A binder has to persuade a protein surface to give up its water. Nonpolar side chains are worth covering only if the fit is close, while charged and polar groups need new partners when they are buried. A site that mixes these kinds of chemistry poses both problems at once.

The target is an XRE-family DNA-binding transcriptional regulator from Terribacillus aidingensis, possibly a single domain of it: MPFSYAPLWKHLIDVEETKSKMREDVGISSATLAKMGRNEYVAMEVLDKVCSHYQIPINQVIVWKEDE

The binder is a nanobody, whose loops CDR1, CDR2 and CDR3 rise from a supporting framework. It starts as: QVQLVESGGGSVQAGGSLRLSCAASGSTSGIVMAGWFRQAPGKEREGVAALNTRSGNTYYANSVKGRFTVSLDNAKNTVYLQMNSLKPEDTALYYCAALVAGRGSGRERPLELYWGQGTQVTVSA

Structure prediction before any mutation:
């Protein structure tokens, strides 16, 4: 998949929060978090919730990576 | 900049069908995902359907699987949501959303999320 959630993981480090706390606070399932850990597509609704919760633009959550 | 304009909303009886359209304009070449959300009064906005514009893969909320179909017309830069077997529970304001890859350095491109204004769908019993 051409997505990467690396920006989000860096953000969590910066604000000293665990992935589990983010999942609970944002209100996403553990299955969804596991998909993000594998750089898989999650519903755009999830991305919207993460951006709204942390008040960050989507390019600090996910980037598009070319597979070349 | 990308602008999204929804159309095709309206009122129908339960069991009926509607087709929503989302016309994209502006810098549309970077759209990598497009999809539909909905929000009923007093509820949180929820994702309904999405389409990967490169692969053609589609994704659906469990509540609409088998009834709704998302599709893309590349020539018109338009994403459709065909809604069949409509139920009163489908009553909501329906939004188009697009995930757009911008310019970036190296092999990574930042993503931006754009929203339309919404179109109302009302399903009466």
């Amino acid at each position: 998949m051409p997505f990467s959630y690396a920006p989000l993981w860096k953000h969590l480090i910066d604000v000293e929060e665990t992935k589990s706390k983010m999942r609970e606070d944002v209100g996403i399932s553990s299955a969804t978090l596991a998909k993000m850990g594998r750089n898989e597509y999650v519903a755009m609704e999830v991305l919207d919730k993460v951006c709204s919760h942390y008040q960050i633009p989507i390019n600090q959550v996910i980037v598009w990576k070319e597979d070349e | 900049q990308v602008q999204l304009v929804e159309s095709g909303g309206g009122s129908v009886q339960a069991g009926g069908s509607l087709r929503l359209s989302c016309a994209a304009s502006g810098s549309t070449s970077g759209i990598v995902m497009a999809g539909w959300f909905r929000q009923a009064p007093g509820k949180e906005r929820e994702g309904v359907a999405a389409l990967n514009t490169r692969s053609g893969n589609t994704y659906y909320a469990n509540s609409v699987k088998g009834r709704f179909t998302v599709s893309l017309d590349n020539a018109k830069n338009t994403v459709y949501l065909q809604m069949n077997s409509l139920k009163p529970e489908d009553t909501a304001l329906y939004y188009c959303a697009a995930l757009v890859a911008g310019r970036g350095s190296g092999r990574e491109r930042p993503l931006e999320l754009y929203w339309g204004q919404g179109t109302q769908v009302t399903v009466s019993a």

Numbering is sequential along each chain, not by an antibody scheme. All structures and outcomes here are computed, and no experiment backs them. Each design is compared with the parent sequence, meaning the best so far. At the outset, the nanobody has no reliably predicted position on the target.

## Design 1

Q: What does R109I do in the binder's CDR3?

A: Predicted affinity stays about level. A branched hydrocarbon replaces a positive charge, but neither version docks convincingly, so the parent stays.

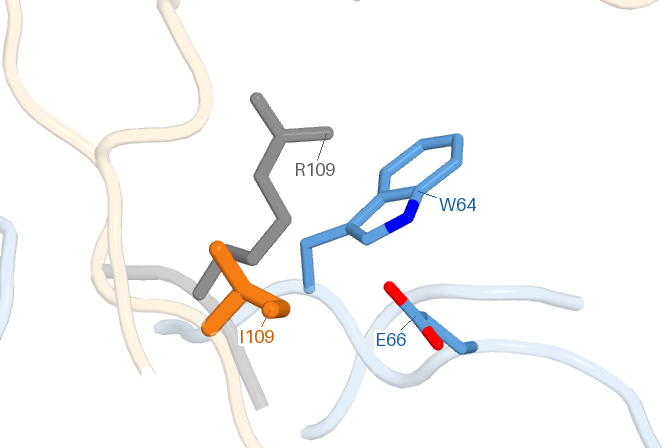
R109I near target Trp64 and Glu66, with the old side chain gray, the new one orange and target residues blue. Dashes in these pictures mark polar contacts in a single prediction; the text goes by what most predictions agree on, which may be fewer bonds.

## Design 2

Q: How does L99N, also in CDR3, fare?

A: It is expected to hurt and is dropped. A polar amide replaces a nonpolar side chain, but without a dependable pose, no contact explains the loss.

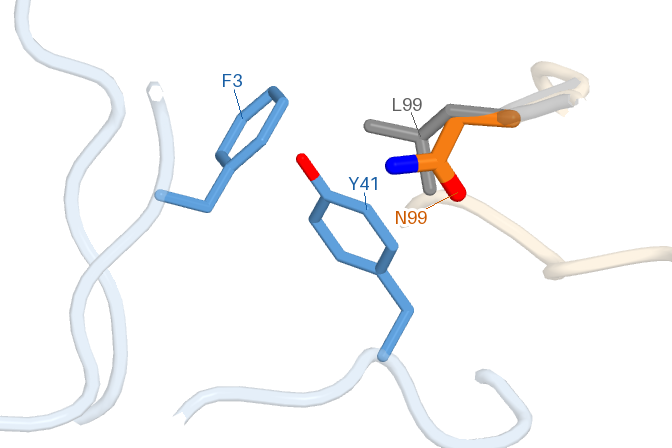
L99N with target Phe3 and Tyr41, the old binder overlaid on the new pose.

## Design 3

Q: What if A34M in CDR1 accompanies L111N in CDR3?

A: The pair comes out behind in the prediction. One change adds bulk and the other polarity; docking remains uncertain, and neither can be singled out.

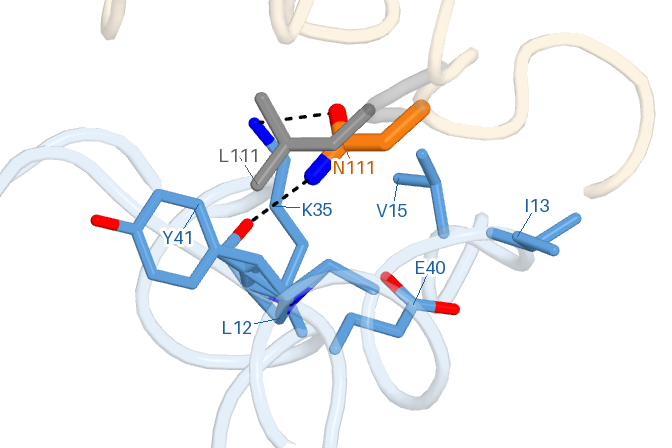
L111N with target residues including Lys35, Glu40 and Tyr41, the old binder overlaid on the new pose.

## Design 4

Q: Do R54K and Y59L, both in CDR2, make a difference?

A: Predicted binding hardly moves. The binder keeps a positive charge and gives up an aromatic ring, still without a trustworthy placement.

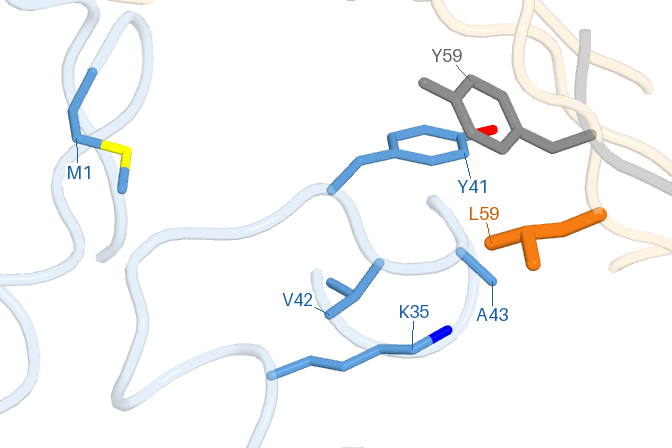
Y59L near target Tyr41, Val42 and Ala43.

## Design 5

Q: What comes of putting two aromatics into CDR3, with R109W and L111Y?

A: Predicted affinity decreases. Large rings offer surface to bury, but no credible interface emerges to show why these fare worse.

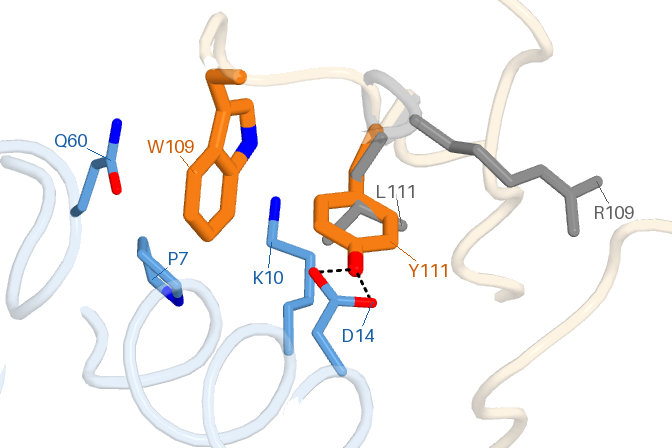
L111Y and R109W with target Pro7, Lys10, Asp14 and Gln60, the old binder overlaid on the new pose.

## Design 6

Q: And N52R in CDR2 with P110V in CDR3?

A: The prediction is essentially a tie. Adding a charge and removing proline's backbone constraint leaves the pose unresolved.

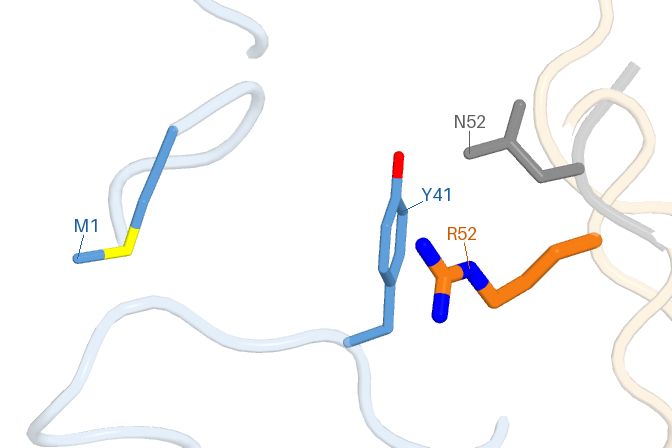
N52R near target Met1 and Tyr41.

## Design 7

Q: How about Y59F in CDR2 together with P110Y in CDR3?

A: They are expected to make little difference. One loop loses a hydroxyl, the other gains a ring, and the binder's placement stays in doubt.

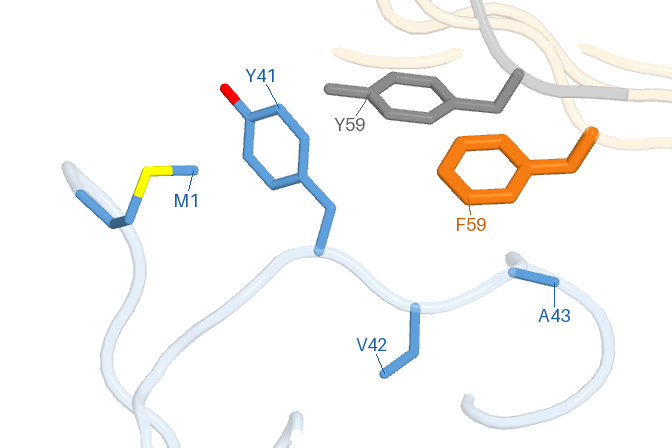
Y59F near target Tyr41, Val42 and Ala43.

## Design 8

Q: What happens with R109K in CDR3?

A: Predicted affinity is much the same. Lysine preserves the charge that isoleucine removed, yet without a settled interface, neither tie reveals what this position prefers.

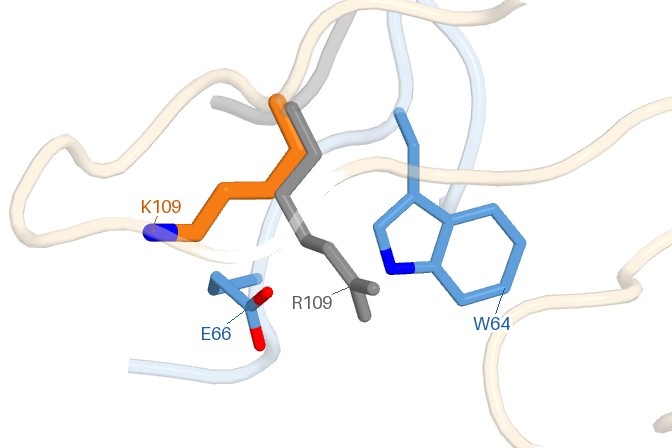
R109K near target Trp64 and Glu66.

## Design 9

Q: What is the effect of G35A in CDR1 plus E112R in CDR3?

A: The design draws level with the parent in the prediction. An added methyl group and a reversed charge yield no reliable contacts.

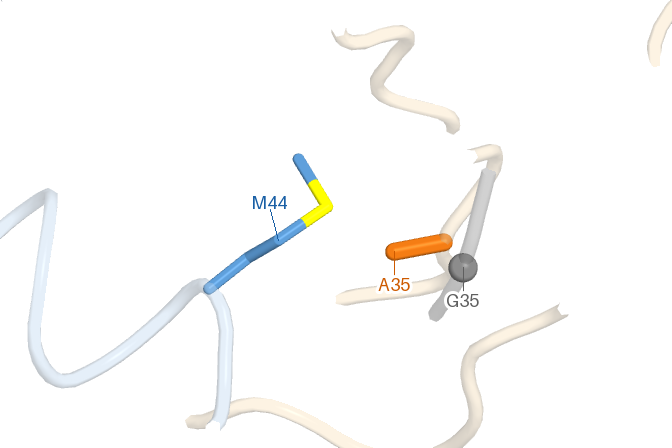
G35A near target Met44.

## Design 10

Q: Does removing a CDR3 charge with E108A matter?

A: No appreciable shift in binding is predicted. Docking is still uncertain, and the starting sequence remains the parent.

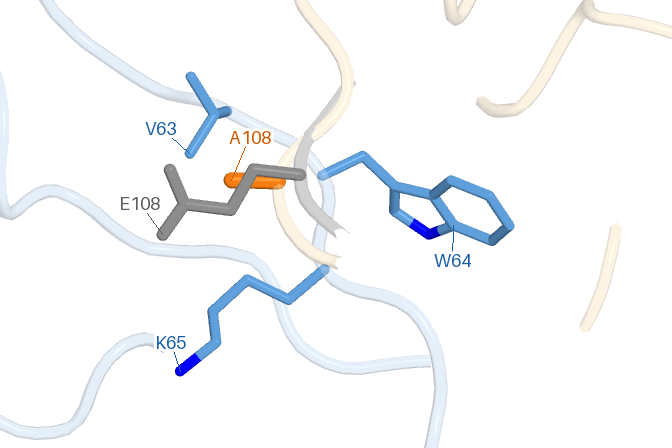
E108A near target Val63, Trp64 and Lys65.

## Design 11

Q: What follows from A50N in CDR2 and A101P in CDR3?

A: Predicted affinity increases greatly, and both changes are carried forward. The nanobody now has a well-defined pose. Its Asn50 hydrogen-bonds to target Tyr41 and to the backbone of target Met44, while also resting against that methionine. Binder Pro101 lies against target Trp64.

An amide can make directional bonds that alanine's methyl cannot. Proline stiffens a loop and offers a nonpolar ring that suits the flat face of tryptophan. Either could help fix the orientation, but they arrive together, so the credit cannot be divided.

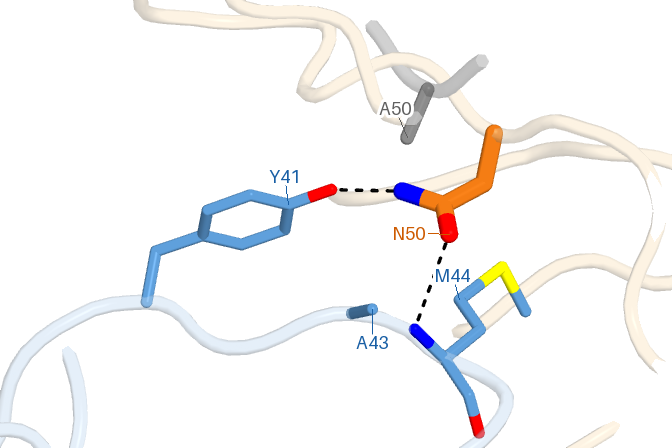
A50N with target Tyr41, Ala43 and Met44.

## Design 12

Q: In CDR1, how does M33I compare?

A: It is predicted to diminish binding, and Met33 stays. The methionine touches target Tyr41 and Met44; isoleucine keeps these and adds target Phe3. Nearby, however, binder Asn50 loses its hydrogen bond to the Met44 backbone while coming to rest on Tyr41, and binder Asn52 loses contact with Tyr41. The stiffer, branched side chain may unsettle its neighbours enough to outweigh the added contact.

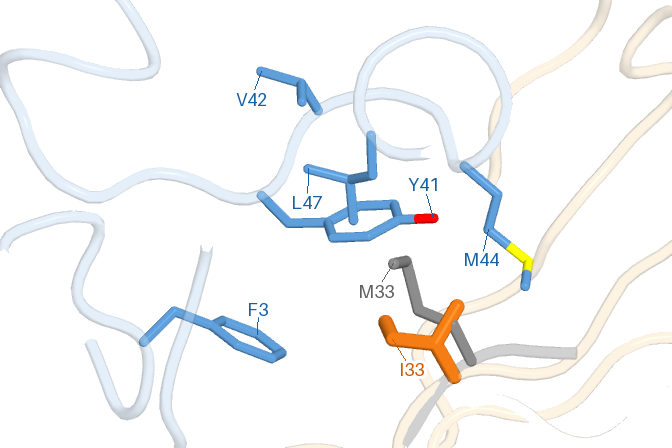
M33I with target Phe3, Tyr41, Met44 and Leu47.

## Design 13

Q: What does N50Y do in CDR2?

A: It comes out behind in the prediction, so asparagine is retained. Tyrosine packs against target Ala43, Met44 and Glu45, and hydrogen-bonds to the backbone and side chain of Glu45. Gone are asparagine's bonds to target Tyr41 and the Met44 backbone, and binder Val32 and Leu111 both leave target Phe3. The larger residue probably shifts the binder into a poorer fit, despite finding partners of its own.

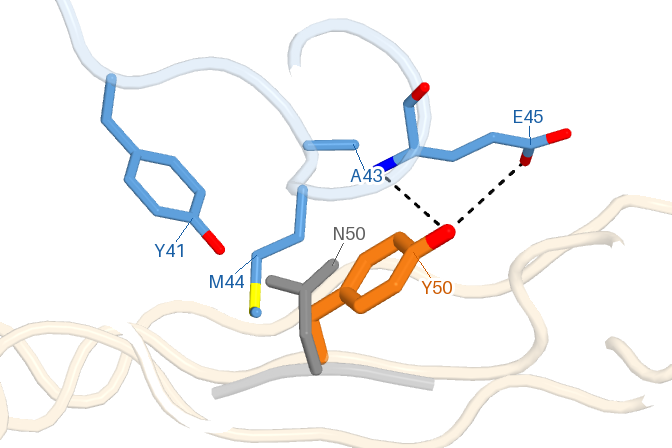
N50Y with target Tyr41, Ala43, Met44 and Glu45.

## Design 14

Q: How does L99N in CDR3 fare on the present parent?

A: Predicted affinity decreases again, and the change is discarded. Binder Leu99 sits against target Ile58, whereas asparagine only grazes Met44, Leu47 and Ile58. Binder Asn50 also loses its hydrogen bond to target Tyr41. These nonpolar surroundings offer an amide little in exchange for its water, a plausible reason for the loss.

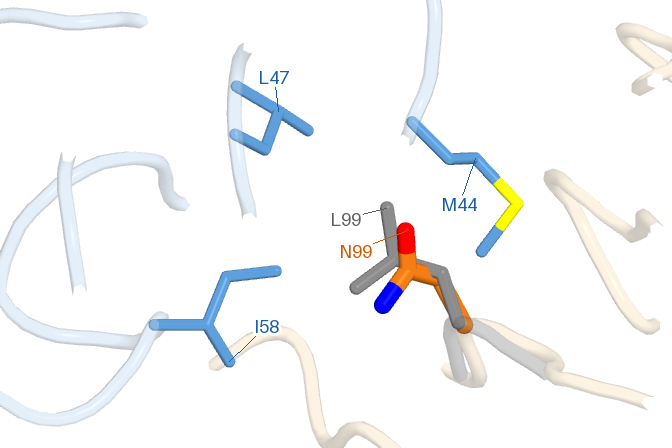
L99N with target Met44, Leu47 and Ile58.

## Design 15

Q: What about two CDR3 changes, L111P and L113F?

A: Together they are expected to help, and both enter the parent sequence. Binder Leu111 contacts target Phe3, Ile62, Val63 and Trp64; proline keeps Ile62 and Trp64 but trades the others for Ile58 and Asn59. Binder Leu113 touches target Ile58, and phenylalanine extends this to Met44 and Leu47.

Elsewhere, binder Val32 moves from target Phe3 to Tyr41, binder Leu99 gains target Trp64, and binder Asn50 loses its bond to Tyr41. Fuller coverage of the nonpolar patch may explain the gain, though neither change is tested alone.

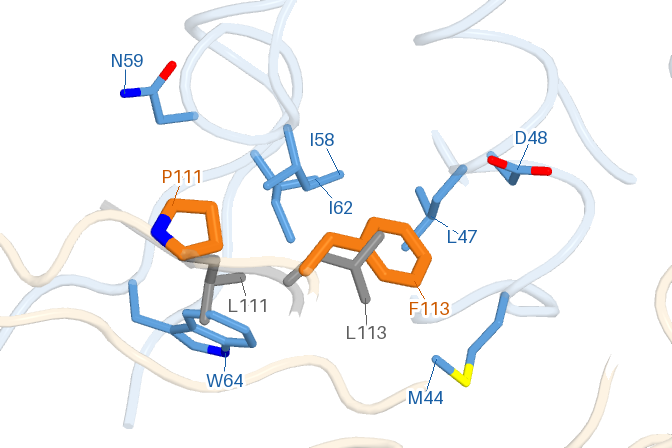
L111P and L113F with target Met44, Leu47, Ile58, Asn59, Ile62 and Trp64.

## Design 16

Q: What if V32I in CDR1 is combined with the reversal F113L in CDR3?

A: Predicted affinity is about unchanged, and the parent stands. Binder Ile32 keeps valine's contact with target Trp64 but swaps Tyr41 for Phe3. Binder Leu113 merely brushes target Met44 and Ile58, which phenylalanine covers along with Leu47. Binder Met33 and Leu99 gain target Phe3, while Leu99 and Pro111 lose Trp64. Gains and losses may cancel, so phenylalanine at 113 cannot be called essential.

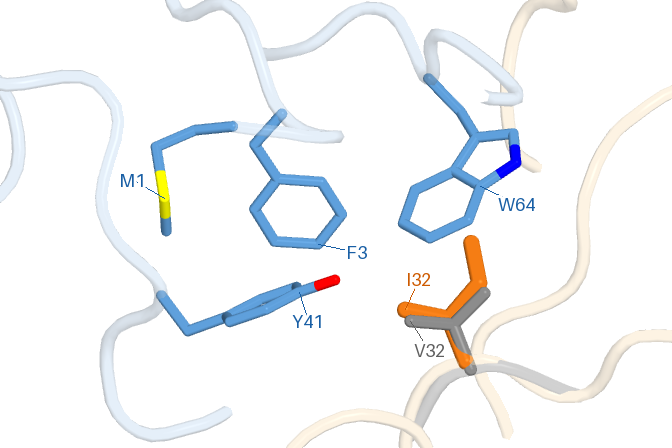
V32I with target Phe3, Tyr41 and Trp64.

## Design 17

Q: What does shortening a CDR3 side chain with L99V do?

A: It is predicted to boost binding substantially, and it is kept. Binder Leu99 touches target Ile62 and Trp64, while valine retains only Trp64. The gains appear elsewhere: binder Met33 reaches Trp64, binder Arg54 lies against target Tyr41, and binder Tyr59 hydrogen-bonds to the Tyr41 backbone.

A smaller side chain may let the other loops settle closer. Since asparagine fares worse than leucine, the position seems to favor a residue that is both compact and nonpolar.

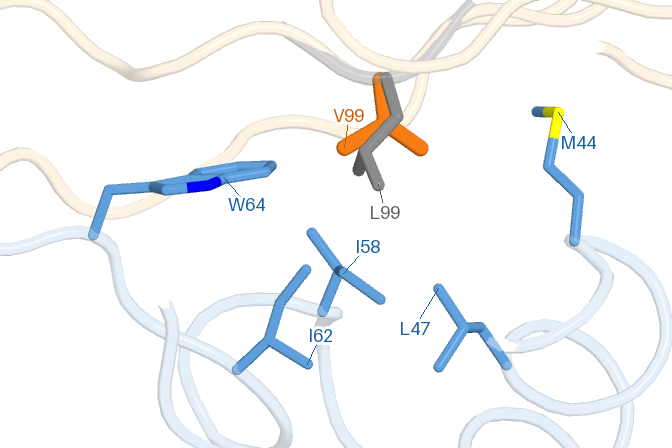
L99V with target Met44, Leu47, Ile58, Ile62 and Trp64.

## Design 18

Q: What results from G35R in CDR1 with R107G in CDR3?

A: Predicted affinity decreases sharply, and the binder no longer has a reliable pose. In the parent, binder Gly35 lies just within reach of target Met44, and binder Arg107 forms a backbone-to-backbone hydrogen bond with target Glu66. Arginine at 35 may crowd a nonpolar spot with bulk and charge. Glycine at 107 could still make the backbone bond but may loosen the loop. Either could be responsible, and neither is kept.

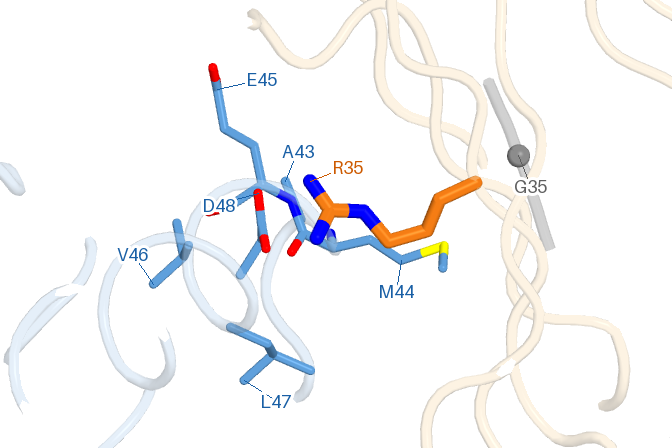
G35R with target Ala43, Met44, Glu45, Leu47 and Asp48, the variant overlaid on the parent's pose.

## What the target asks of a binder

The best sequence is design 17, which carries A50N, L99V, A101P, L111P and L113F and comes out far ahead of the start in the prediction: QVQLVESGGGSVQAGGSLRLSCAASGSTSGIVMAGWFRQAPGKEREGVANLNTRSGNTYYANSVKGRFTVSLDNAKNTVYLQMNSLKPEDTALYYCAAVVPGRGSGRERPPEFYWGQGTQVTVSA

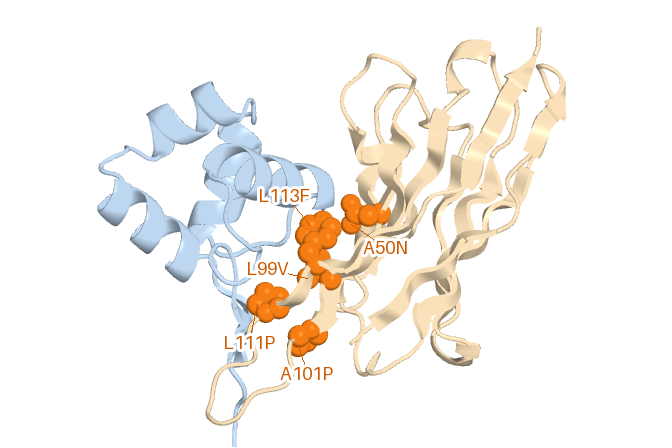
The final complex, with the target pale blue, the binder pale orange and side chains that differ from the start as orange spheres.

The predictions favor close nonpolar coverage of target Met44, Leu47, Ile58, Ile62 and Trp64. Binder Val32, Met33, Val99, Pro101 and Pro111 gather around Trp64, while Phe113 covers Met44 and Ile58. Single changes support flexible methionine at binder position 33, compact valine at 99 and a small amide at 50, which bonds to the Met44 backbone. Binder Asn52, Arg54 and Tyr59 engage target Tyr41.

Polar contacts complete the modelled interface. Binder Arg107 and Arg109 bond backbone to backbone with target Glu66 and Trp64, respectively, and Arg109 forms a salt bridge with Glu66. In the framework, Arg45 pairs with target Asp48, Gly47 bonds through its backbone to target Glu45, and Phe37 and Trp115 pack against Asp48. These contacts are not tested individually in the settled pose.

The predictions disfavor asparagine at binder position 99, isoleucine at 33, tyrosine at 50, and arginine at 35 combined with glycine at 107. Above all, they favor side chains that let their neighbours fit, even when a larger one would touch more of the target.